# Fitting a minibinder to a methionine-rich patch on a sterol carrier protein

One methionine stands out at this site on the sterol carrier protein from Thermoplasmatales: both interface helices of the starting design, a 68-residue minibinder, press against its flexible, hydrophobic side chain.

Target sequence: MAKFPSDEWAKEYTEKLNSNPAYAEAGKTWDDSLTFVVQPDETYNDSWYLYLNLKAGKCIDSKVGKAESDVPKATFKYMGKYSNWVKLIKGEIDPIQGLMTGKFKLDGSMMKIMRYTNAAKEMVNTAKMVDSQF

Starting binder: SKSEEVKKKIKNLEEMIEKLEKEGDELYEKIINGEYESKEEKEEDIKLLRKMMEVLRKMLKRLEELEQ

Backbone model:
């Protein structure tokens, strides 16, 4: 069990992503970087960044930070408050619907991310595989 | 090597995809950052964006088939 968000959670997430055959297939053509951004709310008073360098169905590099300057610049950023991240990981929010309703914000092309909807779905499925403590 | 006819179909489809992506990104920015007179007008744009995403999916599938 790993506290979300944390360095331990990020390590487990990236290990599970790299061992998930469904992601390996769905993300095989994804060759861009993506940063997860957990923003503060009433119950989480910090910020958390997980940079993921994605290539050929694998995360080939990752880095955790507390500020944007702590991680490499990514092609995409997927941003939301802690409470919405908890709902996403629990399967209560769909990642694309979250962008349409404004519960999450995307930095980067919305329509280009749509090229990889199956990969995005498997990234969330992988997050559900982490035994998360909230 | 692919025939010249197939290469032209691929190029045309790629151009259509790029145009759709540009228009969809503009619509998304309007939905997220724009001011709407009513919830109904915003919901109509969200429905349109979802249809554009569906069209994009079909075009990408067609492109994949041509590139096999």
């Amino acid at each position: 069990m790993a506290k979300f968000p944390s360095d331990e959670w990020a390590k487990e997430y990236t290990e599970k992503l790299n061992s998930n055959p469904a992601y390996a297939e769905a993300g095989k053509t994804w060759d861009d970087s993506l940063t997860f951004v957990v923003q503060p709310d009433e119950t989480y008073n910090d910020s958390w960044y997980l940079y993921l360098n994605l290539k050929a169905g694998k995360c080939i590099d990752s880095k955790v930070g507390k500020a944007e300057s702590d991680v490499p610049k990514a092609t995409f950023k997927y941003m939301g408050k802690y409470s919405n991240w908890v709902k996403l990981i629990k399967g209560e929010i769909d990642p694309i619907q979250g962008l349409m309703t404004g519960k999450f914000k995307l930095d980067g092309s919305m329509m280009k991310i749509m090229r990889y909807t199956n990969a995005a779905k498997e990234m969330v499925n992988t997050a559900k595989m982490v035994d998360s403590q909230f | 090597s692919k025939s010249e006819e197939v290469k032209k179909k691929i190029k045309n489809l790629e151009e259509m995809i790029e145009k759709l992506e540009k228009e969809g990104d503009e619509l998304y920015e309007k939905i997220i950052n724009g001011e709407y007179e009513s919830k109904e007008e915003k919901e109509e744009d969200i429905k349109l964006l979802r249809k554009m995403m569906e069209v994009l999916r079909k075009m990408l599938k067609r492109l994949e088939e041509l590139e096999q």

That methionine is the target's M111, joined on the surface by M100, M110 and M114 and the positively charged K112 and R115. The binder meets the site with E21, D25 and Y28 from helix 1, and L49, R50, M53, L56 and L60 from helix 2. Throughout, residues numbered 96 and above are the target's, and lower numbers are the binder's.

All structures and binding outcomes here are computed, and none is measured. Each variant adds its swaps to the best design so far, called the reference.

## 1. E21P/M52Q

E21 on helix 1 rests against M111 and forms a salt bridge with R115, while M52 on helix 2 only grazes M111. Predicted binding is far weaker, and no reliable bound arrangement emerges. Proline cannot donate a backbone hydrogen bond, so it probably disturbs helix 1 as well as removing the charge pair.

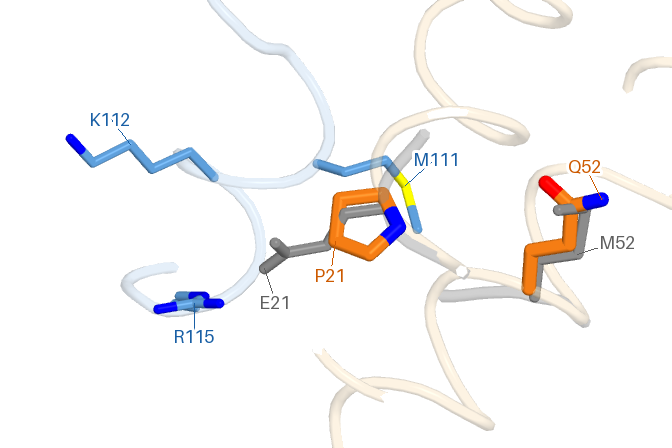
E21P/M52Q near M111, K112 and R115, with old side chains gray, new ones orange and target residues blue. Only one of the repeated predictions is pictured each time, with dashes for its possible hydrogen bonds; the text counts only contacts that most of the models share.

## 2. M52F/L60E

On helix 2, M52 lies at the fringe of M111 and L60 leans on R115. The variant underperforms in silico. F52 remains peripheral, E60 adds a salt bridge to R115 and E21 reaches K112, but R50 leaves M100. The new charge pair may not repay the cost of stripping water from glutamate.

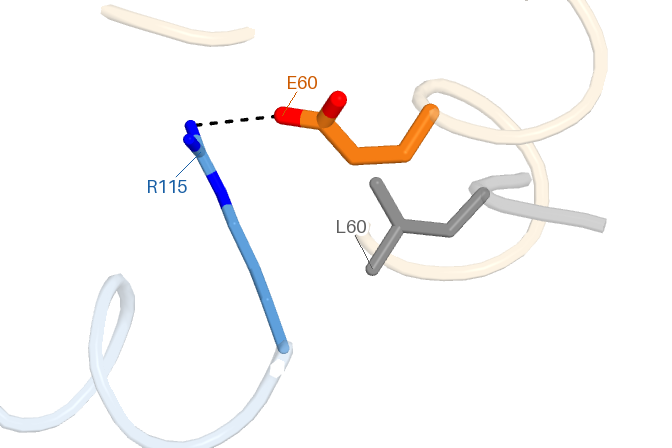
L60E beside the target's R115.

## 3. L20N/E21M

These neighbours share helix 1, where L20 brushes M111 and E21 contacts both M111 and R115. Predicted binding weakens. N20 stays marginal, and M21 lies against M111, K112 and R115 but cannot form a salt bridge. Y28 also loses its hydrogen bond to the L99 backbone. Those losses could explain the result, as could asparagine's poor fit in helices.

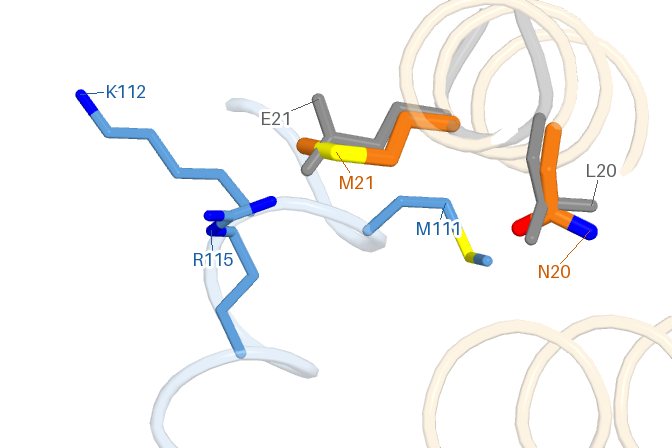
L20N/E21M with the target's M111, K112 and R115.

## 4. Y28F/I32M/L60Y

Y28 touches L99 and M110 and hydrogen-bonds to the L99 backbone. One turn along, I32 skims L99, M100 and G102, while L60 meets R115. The combination underperforms the reference in silico.

F28 contacts M100 and M110, M32 reaches M100, and Y60 lies on R115. Despite some added packing elsewhere, E21 loses its salt bridge to R115, and R50 lets go of Q97 and M100. The lost polar contacts may outweigh the gains.

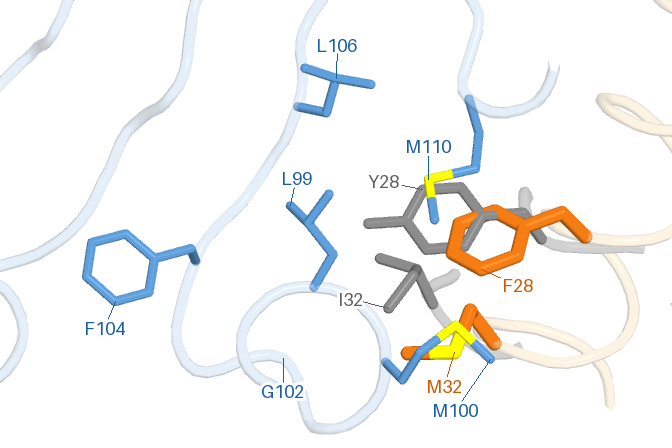
Y28F/I32M near the target's L99, M100, G102 and M110.

## 5. G24M/L60Q

G24 on helix 1 has only slight contact with M111, whereas L60 sits against R115. The result is much weaker predicted binding, with no dependable pose to inspect. Methionine may crowd the space that glycine leaves open, and glutamine offers less hydrophobic surface than leucine, but both explanations are conjecture.

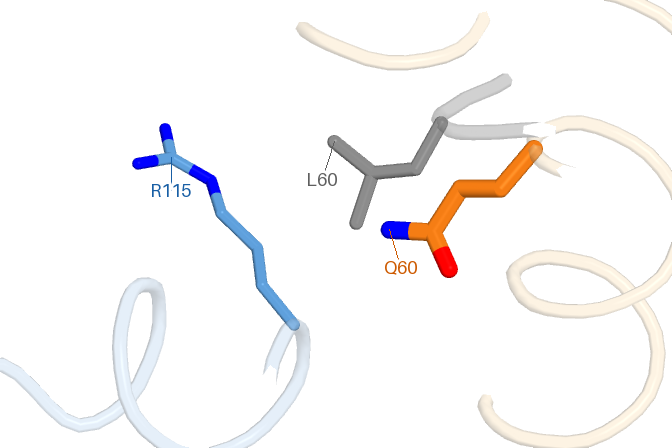
L60Q next to the target's R115.

## 6. Y28V/I46M

Y28 lays its ring against L99 and M110, and I46 on helix 2 just reaches M100. This variant underperforms badly in silico and cannot be placed on the target with confidence. Short, branched valine probably cannot fill the ring's space, although a contribution from M46 remains possible.

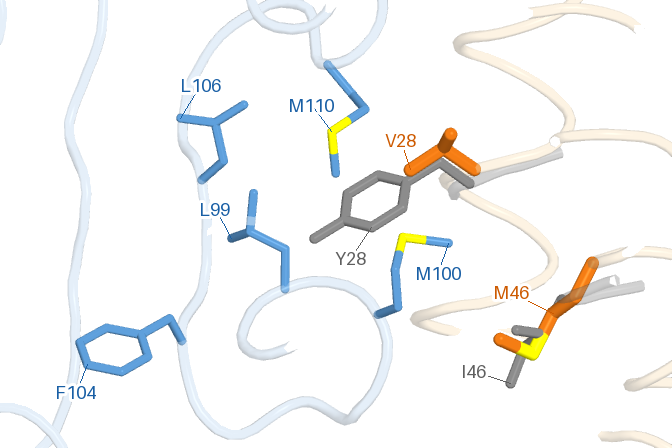
Y28V/I46M with the target's L99, M100 and M110.

## 7. Y28F/I46K

Y28 gives up the hydroxyl that bonds to the L99 backbone, and I46, at the edge of M100, becomes lysine. Predicted binding is stronger, making this variant the reference.

F28 keeps contact with L99 and M110, and K46 settles against M100, which M53 no longer touches. The ring appears sufficient without its hydrogen bond. Lysine may suit position 46 because its hydrocarbon stem can lie along methionine while its charge stays in water.

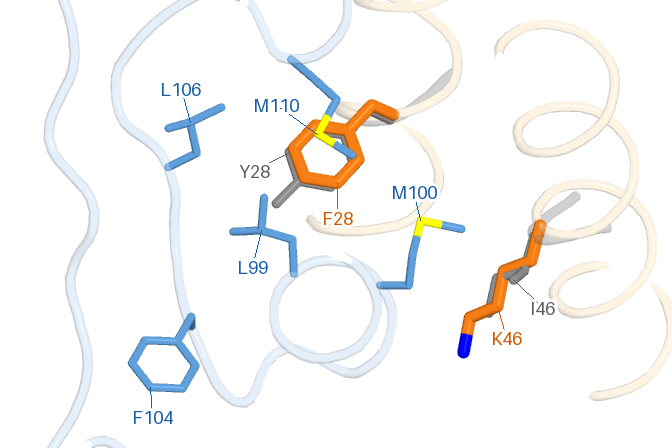
Y28F/I46K with the target's L99, M100 and M110.

## 8. I32M/M53A

In the reference, I32 grazes L99, and M53 on helix 2 contacts M110 and M114. The pair outperforms it in silico, and both swaps are carried forward.

M32 reaches M100, while A53 retains M114. Although E21 loses a salt bridge to K112, L49 gains M114, and K46 and R57 hydrogen-bond to the backbones of M100 and M114, respectively. A plausible reading is that alanine lets helix 2 sit closer, though M32 may share the credit.

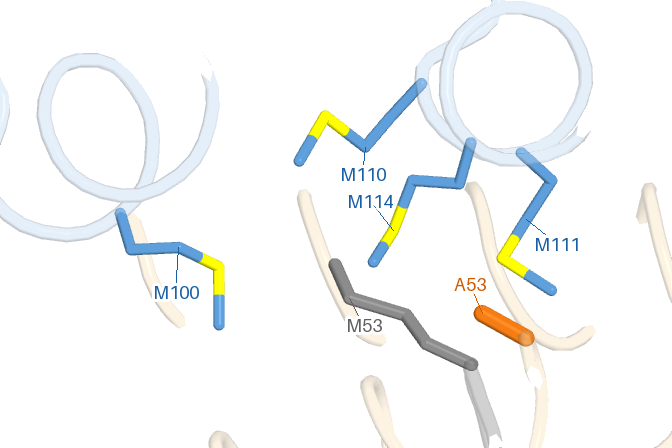
M53A among the target's M100, M110, M111 and M114.

## 9. M32L/K46W

M32 and K46 both lean on M100, and K46 also bonds to its backbone. Predicted binding becomes far weaker. W46 touches L99 and M100, but L32 finds no lasting contact, L49 loses M100 and M114, and R50 loses Q97. Bulky tryptophan may prop helix 2 away from the surface, while leucine may lack methionine's reach.

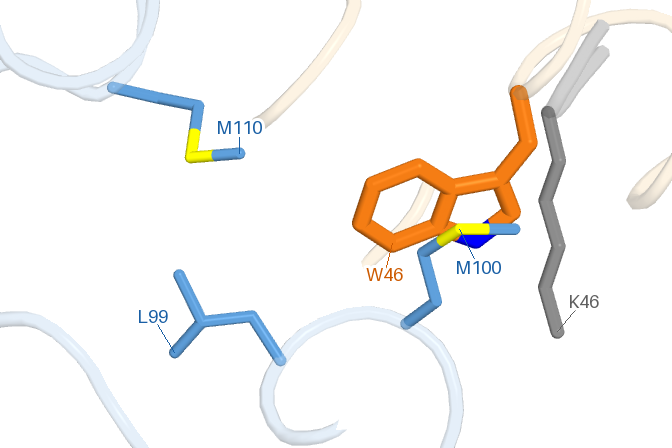
K46W beside the target's L99, M100 and M110.

## 10. E21I/K51R

E21 contacts M111 and K112 and pairs with R115, while K51 on helix 2 has no regular partner on the target. In silico, the variant underperforms. I21 keeps M111 and K112, and R51 stays out of the interface. The missing salt bridge is the likelier cause in this setting, though the two swaps are not separated.

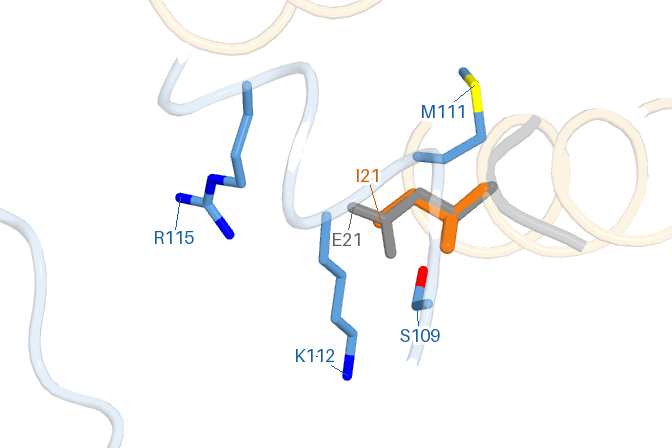
E21I near the target's S109, M111, K112 and R115.

## 11. L20W/D25L

L20 is marginal to M111, but D25 on helix 1 hydrogen-bonds to S109 and to the backbones of M110 and M111. Predicted binding is weaker than for the reference.

The binder adopts a different pose, with W20 on M110 and M114 and L25 making no consistent contact. Aspartate suits the exposed backbone NH groups at the start of a target helix, and leucine cannot bond to them. Losing that anchor, adding a large ring, or both could move the binder.

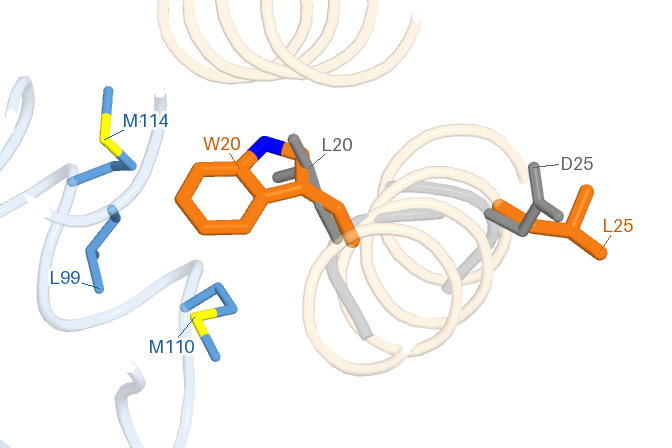
L20W/D25L near the target's L99, M110 and M114, with the old binder laid onto the new pose.

## 12. L49Y/R57D

On helix 2, L49 touches M100 and M114, and R57 bonds to the M114 backbone. The variant underperforms by a wide margin in silico. The pose shifts, with Y49 contacting M100, M111 and M114 while D57 is disengaged. Aspartate cannot replace arginine as a long hydrogen-bond donor, and tyrosine may be too large for leucine's place.

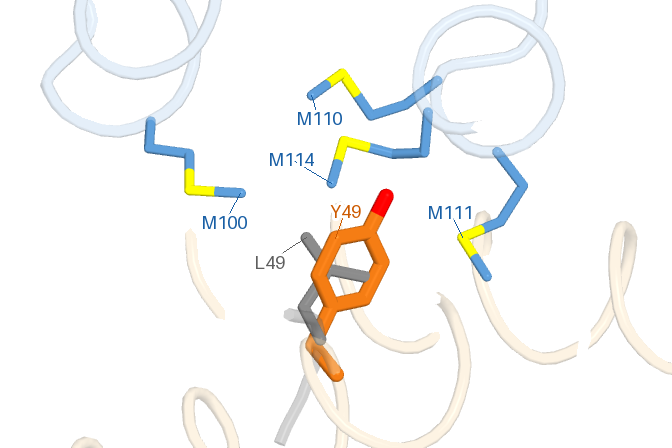
L49Y among the target's M100, M110, M111 and M114.

## 13. E21I/G24R/A53P

E21 engages M111, K112 and R115, G24 skims M111, and A53 rests on M114. Predicted binding is about unchanged, so the reference stays.

The binder sits differently: neither I21 nor P53 holds a contact, and R24 only brushes M111. These contacts do not explain why a proline within a helix is tolerated here. Similar outcomes can conceal different interfaces.

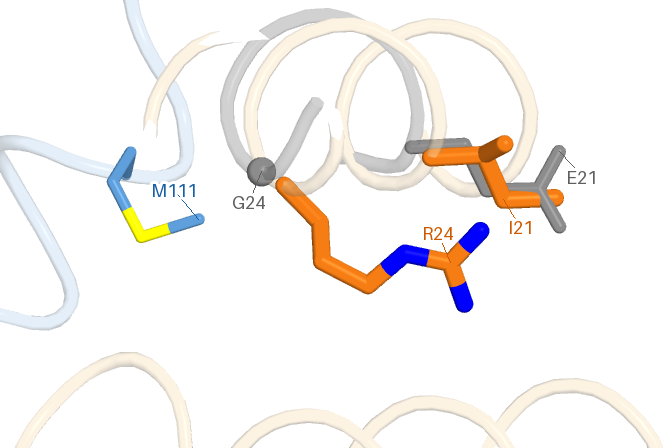
E21I/G24R near the target's M111, with the old binder superimposed on the new pose.

## 14. A53T/L56I/R57M

Along helix 2, A53 meets M114, L56 contacts M111 and R115, and R57 bonds to the M114 backbone. Much weaker predicted binding follows.

T53 keeps M114, I56 scarcely reaches M111, and M57 lies on R115 without the backbone bond. L49 trades M114 for M111, and K46 and R50 lose their hydrogen bonds. Threonine and isoleucine both branch near the backbone, which may spoil the seating of this helix.

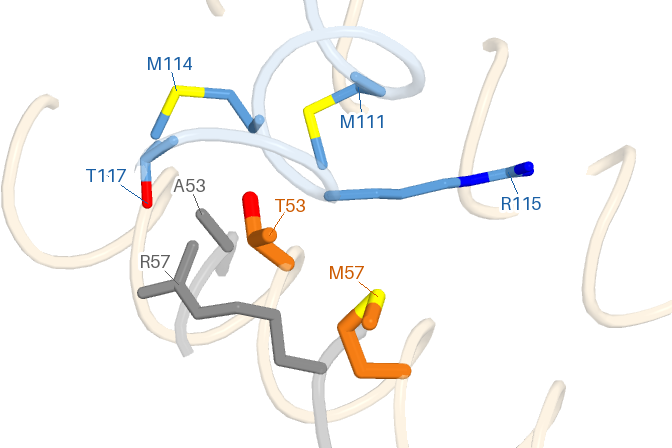
A53T/R57M with the target's M111, M114, R115 and T117.

## 15. R50E/M52I/L56M

R50 hydrogen-bonds to Q97, M52 grazes M111, and L56 sits against M111 and R115. Together, the swaps underperform in silico. M56 preserves its predecessor's contacts, and I52 and L49 now press on M111, but E50 only skims Q97, M100 and M114. Extra packing around M111 apparently fails to offset a loosened position 50.

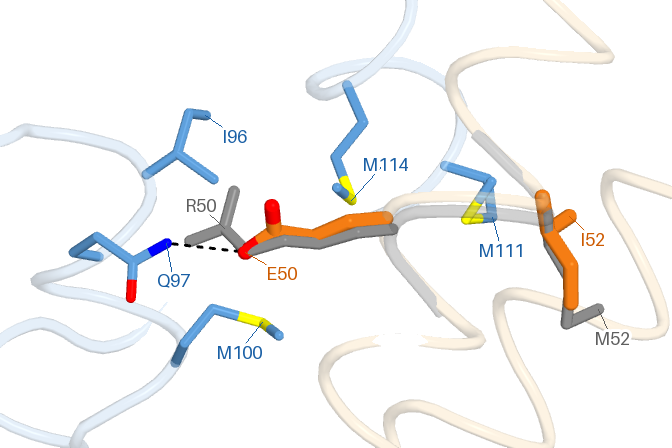
R50E/M52I near the target's Q97, M100, M111 and M114.

## 16. E21A/A53V

E21 supplies the R115 salt bridge and touches M111 and K112, while A53 faces M114. Predicted binding is far weaker, with no trustworthy model of the complex. Alanine at 21 gives up both charge and reach, and branched valine at 53 may crowd M114, echoing the threonine variant.

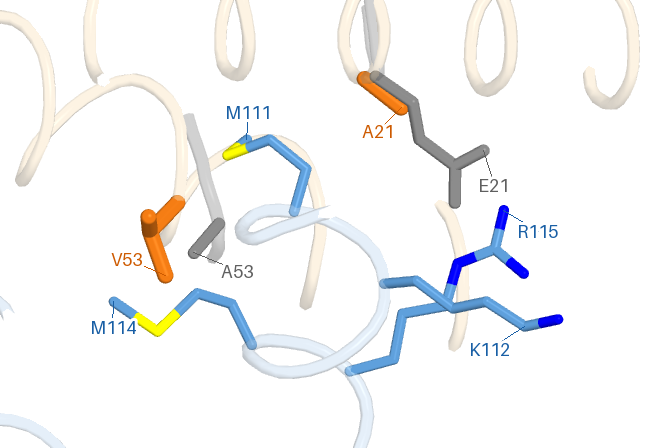
E21A/A53V with the target's M111, K112, M114 and R115.

## 17. K46F/A53M/R57Y

K46 and R57 bond to the target backbone at M100 and M114, and between them A53 touches M114. This set underperforms severely in silico.

F46 keeps M100 and M53 contacts M111 and M114, but Y57 has no stable partner. Both backbone bonds disappear, L49 loses M114, and R50 loses Q97. Added hydrophobic bulk seems a poor substitute for the close fit of helix 2.

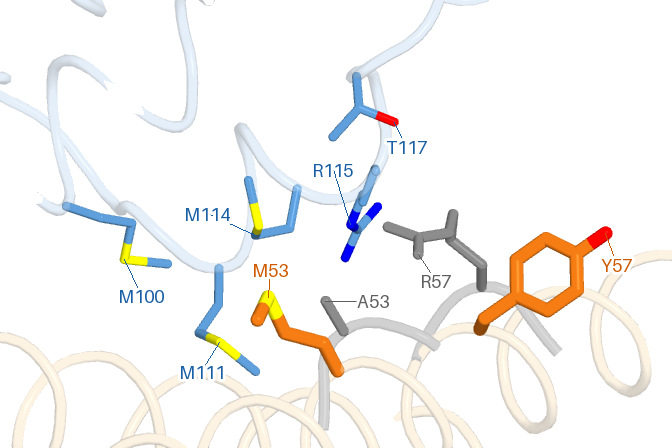
A53M/R57Y near the target's M100, M111, M114 and R115.

## 18. E21I/R50F/L60Y

E21 pairs with R115 and touches M111 and K112, R50 bonds to Q97, and L60 leans on R115. The variant outperforms the reference in silico and replaces it.

I21 retains M111 and K112, F50 lies against I96 and M114, and Y60 rests on R115. The binder's I31 gains M100, while K46 loses its backbone bond. Since E21I and L60Y each appear earlier without a gain, the hydrophobic fit of F50 is a tempting explanation, but no variant isolates it.

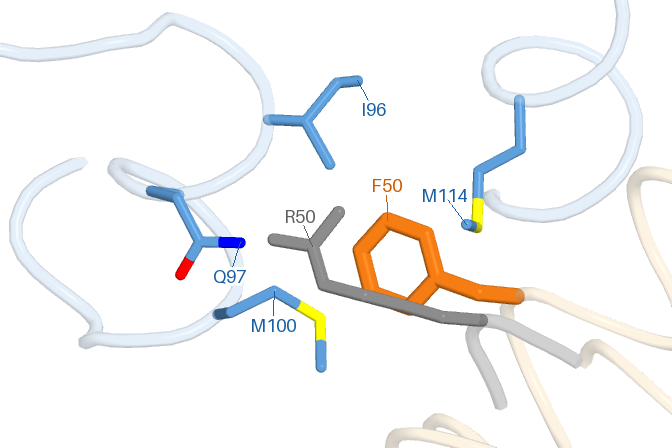
R50F among the target's I96, Q97, M100 and M114.

## 19. I21K/K46R

I21 sits against M111 and K112, and K46 against M100. Predicted binding comes out weaker. R46 keeps M100, but K21 only grazes M111, and I31 loses M100. A positive charge at 21 is plausibly repelled by the target's K112 and R115.

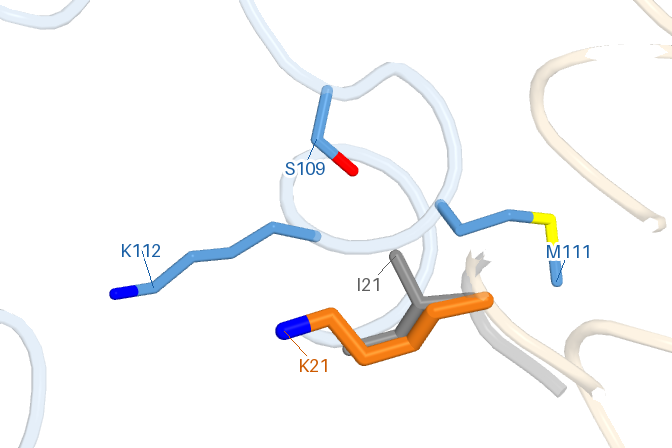
I21K beside the target's S109, M111 and K112.

## What this target wants from a binder

The best design is variant 18, which carries E21I/Y28F/I32M/I46K/R50F/M53A/L60Y relative to the start. Its predicted binding is far stronger than the starting design's, and its interface is modelled with confidence.

Final binder: SKSEEVKKKIKNLEEMIEKLIKEGDELFEKIMNGEYESKEEKEEDKKLLFKMAEVLRKMYKRLEELEQ

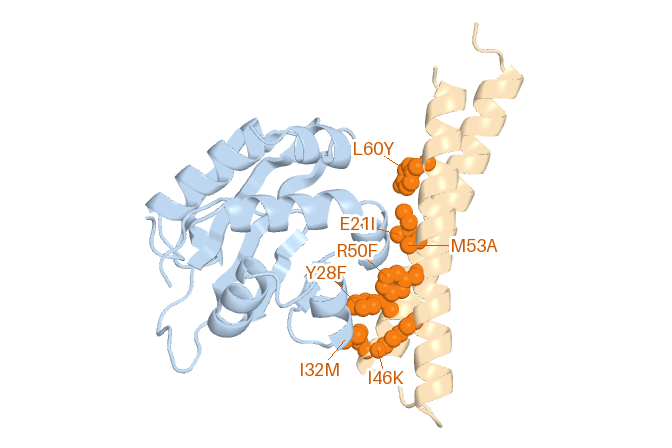
The whole final complex, with the target pale blue, the binder pale orange and side chains that differ from the start as orange spheres.

The predictions favor hydrophobic coverage of the target's methionines, positioned by a few polar anchors. Because the swaps always come in groups, preferences at single positions remain inferences.

On helix 1, the favored pattern keeps D25 bonded to S109 and the M110 and M111 backbone. An aromatic ring at 28 covers M100 and M110, with I31 and M32 also against M100. Position 21 can use glutamate to pair with R115 or, alongside F50 and Y60, isoleucine to cover M111 and K112.

On helix 2, the predictions favor a small alanine at 53 against M114, flanked by L49 on M100 and M114 and L56 on M111. Lysine at 46 lies along M100, phenylalanine at 50 covers I96 and M114, arginine at 57 bonds to the M114 backbone, and tyrosine at 60 meets R115.

The same predictions argue against proline, alanine or lysine at 21, valine at 28, large rings at 46 or 49, glutamate at 50, and threonine, valine or methionine in place of A53. They also disfavor giving up the backbone bonds of D25 or R57, even when the variant gains hydrophobic contact elsewhere.